# Side-chain changes in a nanobody designed against a DUF2190 protein

The target is a bacterial protein of the DUF2190 family, or possibly one domain of it. The site combines a patch of strands bearing valine and phenylalanine with loops rich in glutamate.

Target sequence: MNARYWQKGETLDYTATKEAVTNGQVVSLGGRIGVAGNDIAKGETGALHVTGVFIMEKAASVTVTMGAALYFDESEEKITTVAAGNVPAGYAAADAGASDATVLVNIGDPNGAAAEVAAVHDSLALKDTSGKVYDITVSTSGTLTATARE

Starting nanobody (VHH): QVQLVESGGGLVQAGGSLRLSCAASRRTIISYPMAWFRQAPGKEREFVAKISKSGLYTTYGDSVKGRFTISRDNAEYLVYLQMDSLKPEDTAVYYCAAEKPDGRDTRDPKNYYWGQGTQVTVSS

Computed backbone of the complex, before any changes:
Amino acid sequence: MNARYWQKGETLDYTATKEAVTNGQVVSLGGRIGVAGNDIAKGETGALHVTGVFIMEKAASVTVTMGAALYFDESEEKITTVAAGNVPAGYAAADAGASDATVLVNIGDPNGAAAEVAAVHDSLALKDTSGKVYDITVSTSGTLTATARE
Amino acid sequence: QVQLVESGGGLVQAGGSLRLSCAASRRTIISYPMAWFRQAPGKEREFVAKISKSGLYTTYGDSVKGRFTISRDNAEYLVYLQMDSLKPEDTAVYYCAAEKPDGRDTRDPKNYYWGQGTQVTVSS
């Protein structure tokens, strides 16, 4: 199977199967976000921007530095710096202060792996505040043991 | 001021259905994520469901997931809670709520403006 060119991909066709979408609304695709380029009635297909820098609502009390990885909080419909439970949105195109209501987001690079699946480890190496390394293991009864590295 | 008026509560047999409504001002409906909470006698207020301003994103408490559906009609300034497969454990006062702009914990009751509540009683 060979690949062939289809389109430039700055916008994608999006079908609003659950609810209607309004122009400028942020739409989660799970692994990234897009911004609706027109009003899209329920069951209709419209344009979704998947590249570009957009002005988006920012979570309260969150300070953002230019280049920081950003995430879309679906329940609040706001941009945050917290990755856990949120959708990769891209990165900050400029600083935003804690009291700013908005942030500039470059959505073309989502910055994100999908939510990381928790790995299962036989042990963990942890460093205390003095720099000493311990190996942490768990017994078959659930007891944690820290063993200093020689 | 944020004003929320619940309706649609009542007595229903286990396995039955009810639809609760929450009326609010246009400004409230278009400005805030909306939620339902419930409080059984002697218990703390429990998160039931939340819907984002756009209506695109919904969240449910574990005990109601799959049985309850939150929706909104921004044109009529209403928020609904469709409750199916009701159980005696669902008996409570149900509150409509609007999320305050600074809500960091979307399930903390202190982050919401509250309606007066409507009683739902599920008989066995």

Nothing here has been tested in an assay; structures and effects on binding are all predictions. Numbering is sequential along each chain.

At the start, the binder's CDR2 makes most of the contacts. Its K50 and K53 form salt bridges with target E76 and E57 respectively, its S52 and S54 hydrogen-bond to target E77, and its Y57 lies against the strands.

## Step 1: P33H

Binder P33, in CDR1, only grazes target S75 and E76. With P33H, binding would probably be greatly improved.

The histidine hydrogen-bonds to the backbone of target E76 and rests against E76 and E77. Binder K50 and L56 gain hydrogen bonds to target S75 and K18 respectively, while binder S54 loses one to target Q25. Histidine likely helps by offering reach and a hydrogen-bond donor that proline lacks. P33H is carried forward.

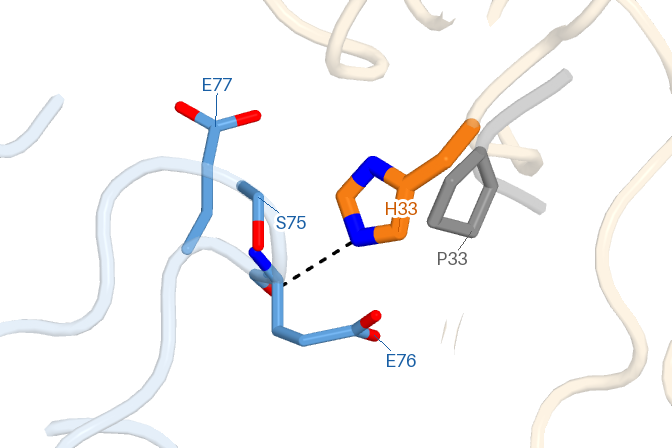
P33H beside target S75, E76 and E77, with the old side chain gray, the new one orange and target residues blue. The close-ups each come from a single predicted structure, whose polar contacts are dashed; only those that persist from model to model count as bonds in the text.

## Step 2: E99R

Binder E99, in CDR3, sits near the like charge of target E76. In the E99R variant, the predicted interaction is much weaker than in the best design so far.

Arginine forms a salt bridge with target E76, but binder K50 loses its own bridge there and its hydrogen bond to target S75. Binder L56 also loses its bond to target K18. The new charge seems to displace a well-placed partner, and E99 stays.

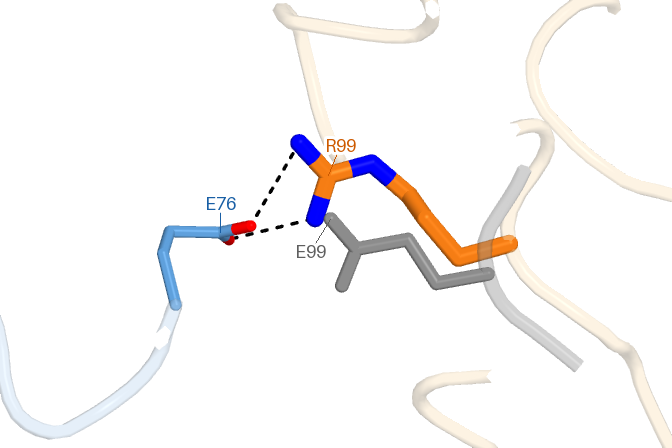
E99R beside target E76.

## Step 3: S31N

Binder S31, in CDR1, has no lasting contact with the target. S31N does essentially nothing to predicted binding. Asparagine finds no partner either, which probably explains the result, and it is not kept.

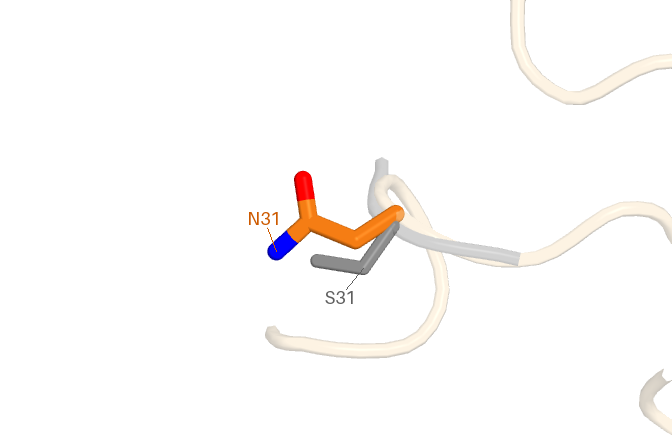
S31N, with no target residue near enough to draw.

## Step 4: K53H/L56D/Y57R/R104F

Binder K53 pairs with target E57, and binder L56 touches target K18, E19 and Q25. Binder Y57 hydrogen-bonds to the backbone of target V26 and S28 and lies against S28, F72, E74 and E77. Binder R104, in CDR3, has no regular partner.

If you make these four substitutions, predicted binding drops sharply, and they are discarded. The complex cannot be modelled reliably. Losing a salt bridge and an aromatic ring, or bringing aspartate near target E19, could each contribute.

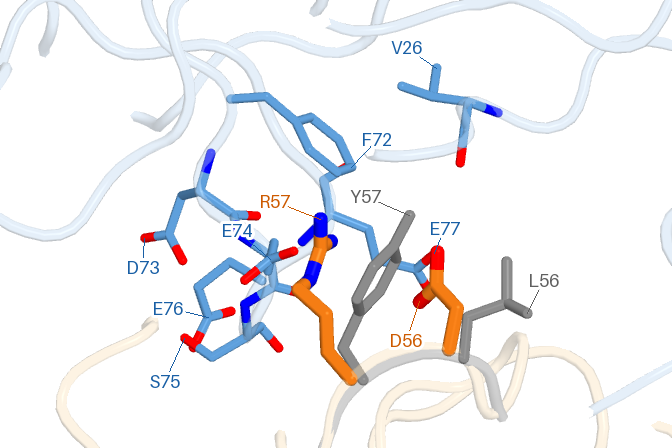
Y57R and L56D overlaid on the earlier pose, near target V26, F72, E74 and E77.

## Step 5: S54Y

Binder S54 hydrogen-bonds to target E77 through both backbone and side chain. For S54Y, computed binding is greatly diminished, with no dependable bound structure. Tyrosine is probably too long to put its hydroxyl where serine does, so S54 stays.

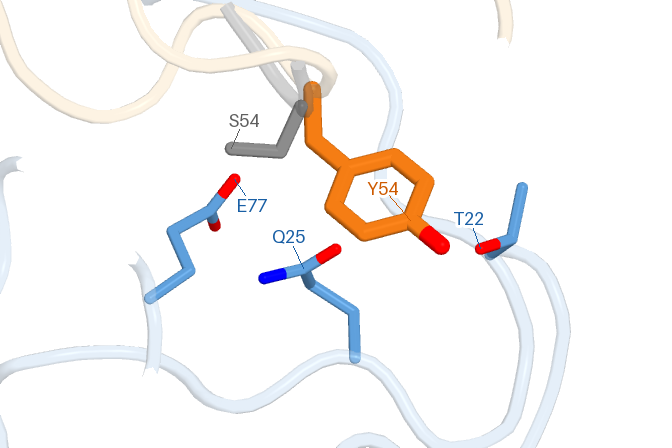
S54Y overlaid on the earlier pose, near target T22, Q25 and E77.

## Step 6: H33Y

Binder H33 lies against target E76 and E77 and bonds to the E76 backbone. The H33Y variant is predicted to bind far less strongly than the best design so far, and its placement is uncertain. A ring alone is apparently not enough; histidine's smaller size and its ring nitrogens may be what fits. H33 stays.

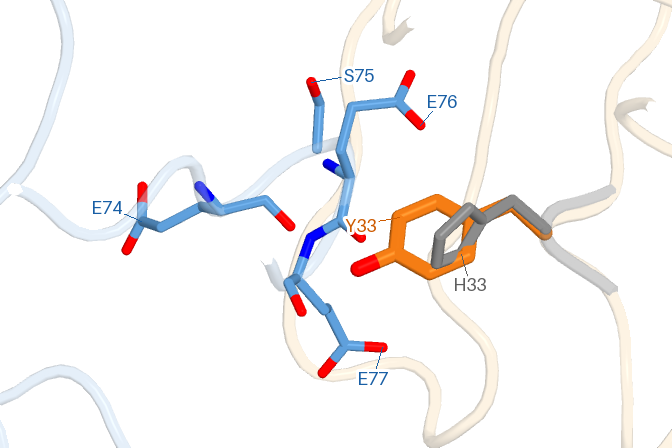
H33Y overlaid on the earlier pose, near target E74 to E77.

## Step 7: S52R/Y57I/T59N/D102Y

Binder S52 hydrogen-bonds to target E77, and binder Y57 holds the target's strands. Binder T59 and D102 brush target S75 and A60 respectively.

With these substitutions, binding would probably be severely compromised, and none is kept. No trustworthy complex emerges. Arginine may crowd target E77, and isoleucine cannot make tyrosine's side-chain hydrogen bonds, but the effects cannot be separated.

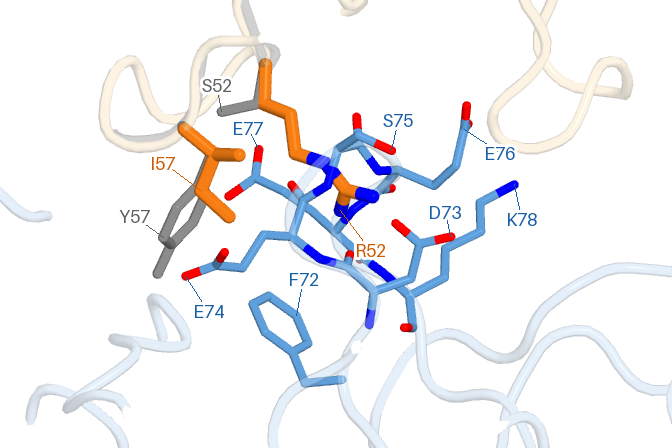
Y57I and S52R overlaid on the earlier pose, near target F72 to K78.

## Step 8: G55L

Binder G55, in CDR2, just reaches target K18 and E19. In the G55L variant, the modelled interaction is weakened.

Leucine rests on target E19, binder P101 gains a backbone hydrogen bond to target K78, and binder R104 meets target A60. These added contacts do not explain the loss. Perhaps the loop needs a backbone shape that favors glycine, which stays.

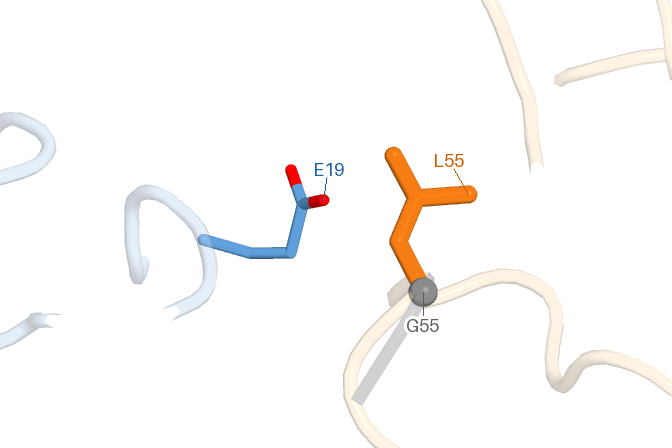
G55L beside target E19.

## Step 9: H33R/S52T/K53R/P109E

Binder H33, S52 and K53 all contact target E77, with H33 also reaching target E76 and K53 target E57. Binder P109, in CDR3, makes no persistent contact.

Together the substitutions greatly reduce predicted binding and leave the binder's position unresolved, so they are dropped. Larger side chains may disturb the fit around target E76 and E77, though no single change can be blamed.

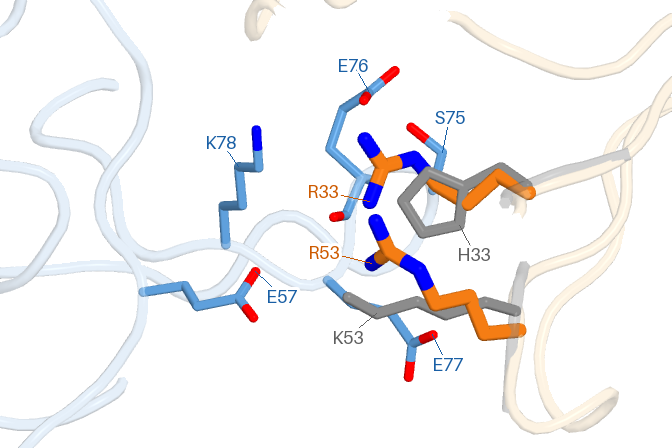
H33R and K53R overlaid on the earlier pose, near target E57, E76 and E77.

## Step 10: L56Y

Binder L56 leans on target E19 and Q25 and makes a backbone hydrogen bond to K18. If you make L56Y, expected binding falls steeply.

The tyrosine hydrogen-bonds to target Y14 and touches E19 and V21, but binder Y57 no longer rests against target S28. The larger residue may gain its contacts at its neighbor's expense. L56 stays.

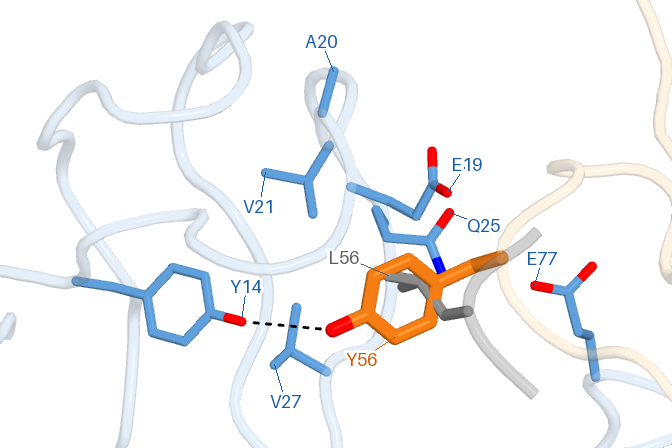
L56Y among target Y14, E19, V21 and Q25.

## Step 11: T106V

Binder T106, in CDR3, sits against target E76. For T106V, predicted binding is about preserved. Valine only skims that glutamate, and binder L56 loses its bond to target K18, which suggests that neither contact contributes much. T106 is retained.

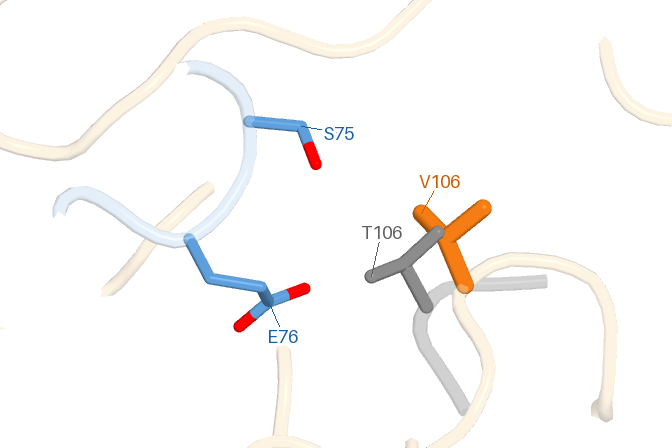
T106V beside target S75 and E76.

## Step 12: G103E

Binder G103, in CDR3, has no consistent target contact. The G103E variant is predicted to bind about as strongly as the best design so far, and is not kept. The glutamate scarcely meets target E76, so its charge is probably screened by solvent.

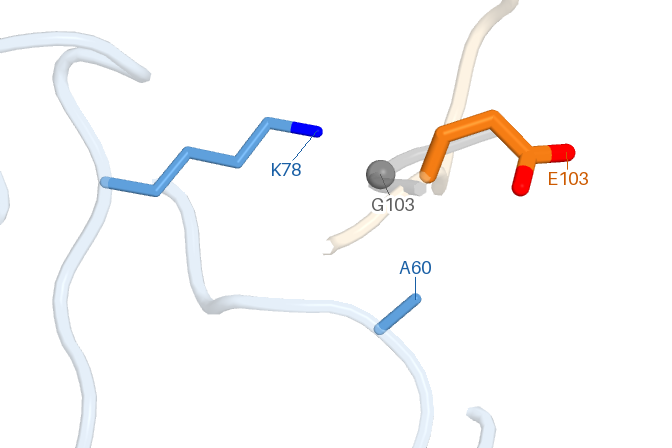
G103E with target A60 and K78.

## Step 13: S52G/S54I/Y57T/G103K

Binder S52 and S54 hold target E77, binder Y57 covers the strands, and binder G103 is unengaged. With all four replaced, binding would probably be badly compromised, and the set is rejected.

No reliable complex is predicted. Removing both serine hydroxyls along with the tyrosine ring is a plausible cause, although their separate shares are unknown.

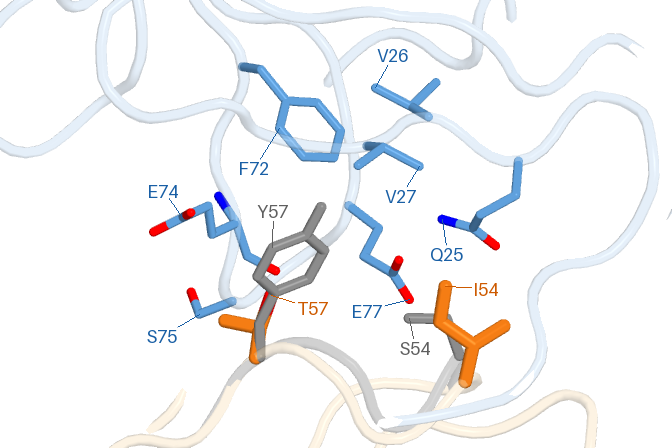
Y57T and S54I overlaid on the earlier pose, near target Q25, V26, F72 and E77.

## Step 14: Y57W

Binder Y57 combines packing against target F72 and nearby residues with hydrogen bonds to the V26 and S28 backbone. In the Y57W variant, the computed interaction is greatly weakened, and the bound arrangement is uncertain.

Tryptophan is aromatic but bulkier, and has no hydroxyl. The site likely needs tyrosine's particular shape and polar tip, so Y57 stays.

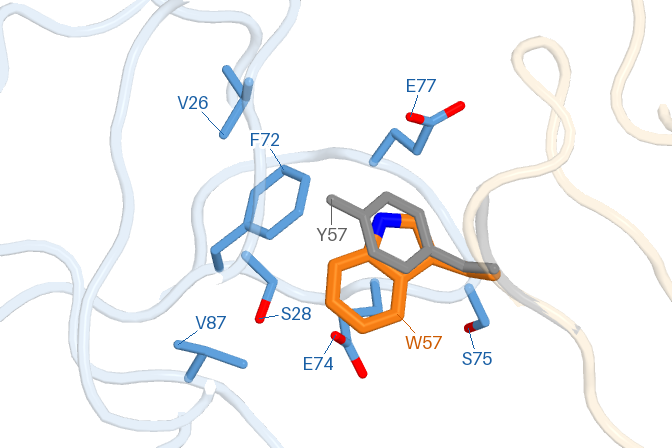
Y57W overlaid on the earlier pose, near target V26, S28, F72 and E77.

## Step 15: I29F/I30S/G103A/R104G

Binder I29 and I30 in CDR1, and G103 and R104 in CDR3, make no sustained contact with the target. Relative to the best design so far, these substitutions improve predicted binding.

The new residues make no sustained contact either, and binder L56 loses its bond to target K18, so contacts do not explain the gain. An effect on loop shape is possible. All four are carried forward, with none credited individually.

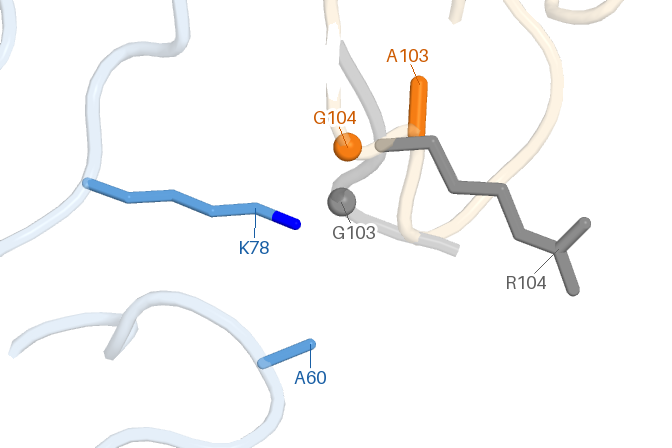
G103A and R104G with target A60 and K78.

## Step 16: K53R

Binder K53 forms a salt bridge with target E57 and a backbone hydrogen bond with E77. If you make K53R, predicted binding stays about level.

Arginine keeps the bridge and lies against target E77, while binder T106 loses its packing against target E76. Either positive side chain seems to serve, and K53 is retained.

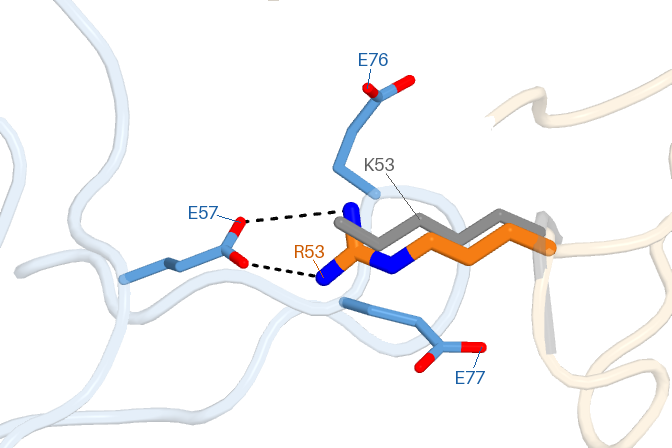
K53R beside target E57, E76 and E77.

## The final design: I29F/I30S/P33H/G103A/R104G

The best design overall comes from step 15. It is predicted to bind far better than the start, and its interface is modelled with confidence.

Final sequence: QVQLVESGGGLVQAGGSLRLSCAASRRTFSSYHMAWFRQAPGKEREFVAKISKSGLYTTYGDSVKGRFTISRDNAEYLVYLQMDSLKPEDTAVYYCAAEKPDAGDTRDPKNYYWGQGTQVTVSS

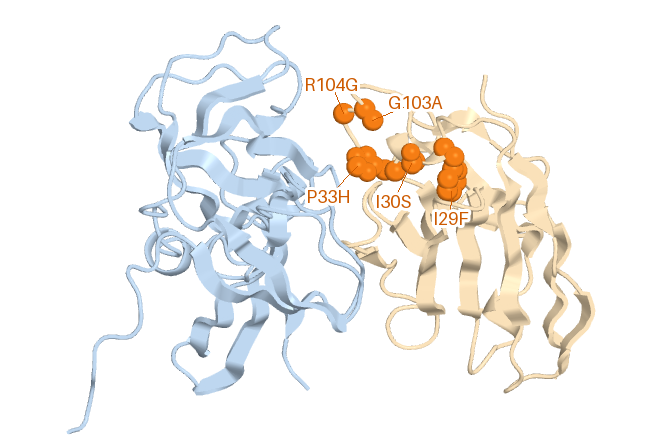
The final complex, with the target pale blue, the binder pale orange and side chains that differ from the start as orange spheres.

## What this target wants from a binder

The predictions favor compact hydrogen-bonding side chains around target E76 and E77: histidine at binder position 33 and serines at 52 and 54, although S52 is never changed alone. They favor binder K50 paired with target E76, and lysine or arginine at 53 facing target E57. Against the strands they favor tyrosine at binder position 57, preceded by glycine at 55 and leucine at 56. In the final model, binder D102 also forms a salt bridge with target K78.

Binder positions 31, 103 and 106 tolerate the changes tried, and substitutions away from the contacts can help as a group. The predictions disfavor added bulk at binder positions 54 to 57, tyrosine at 33, and an arginine at 99 that appears to compete with K50. Even on this acidic site, added positive charge can cost more than it gains.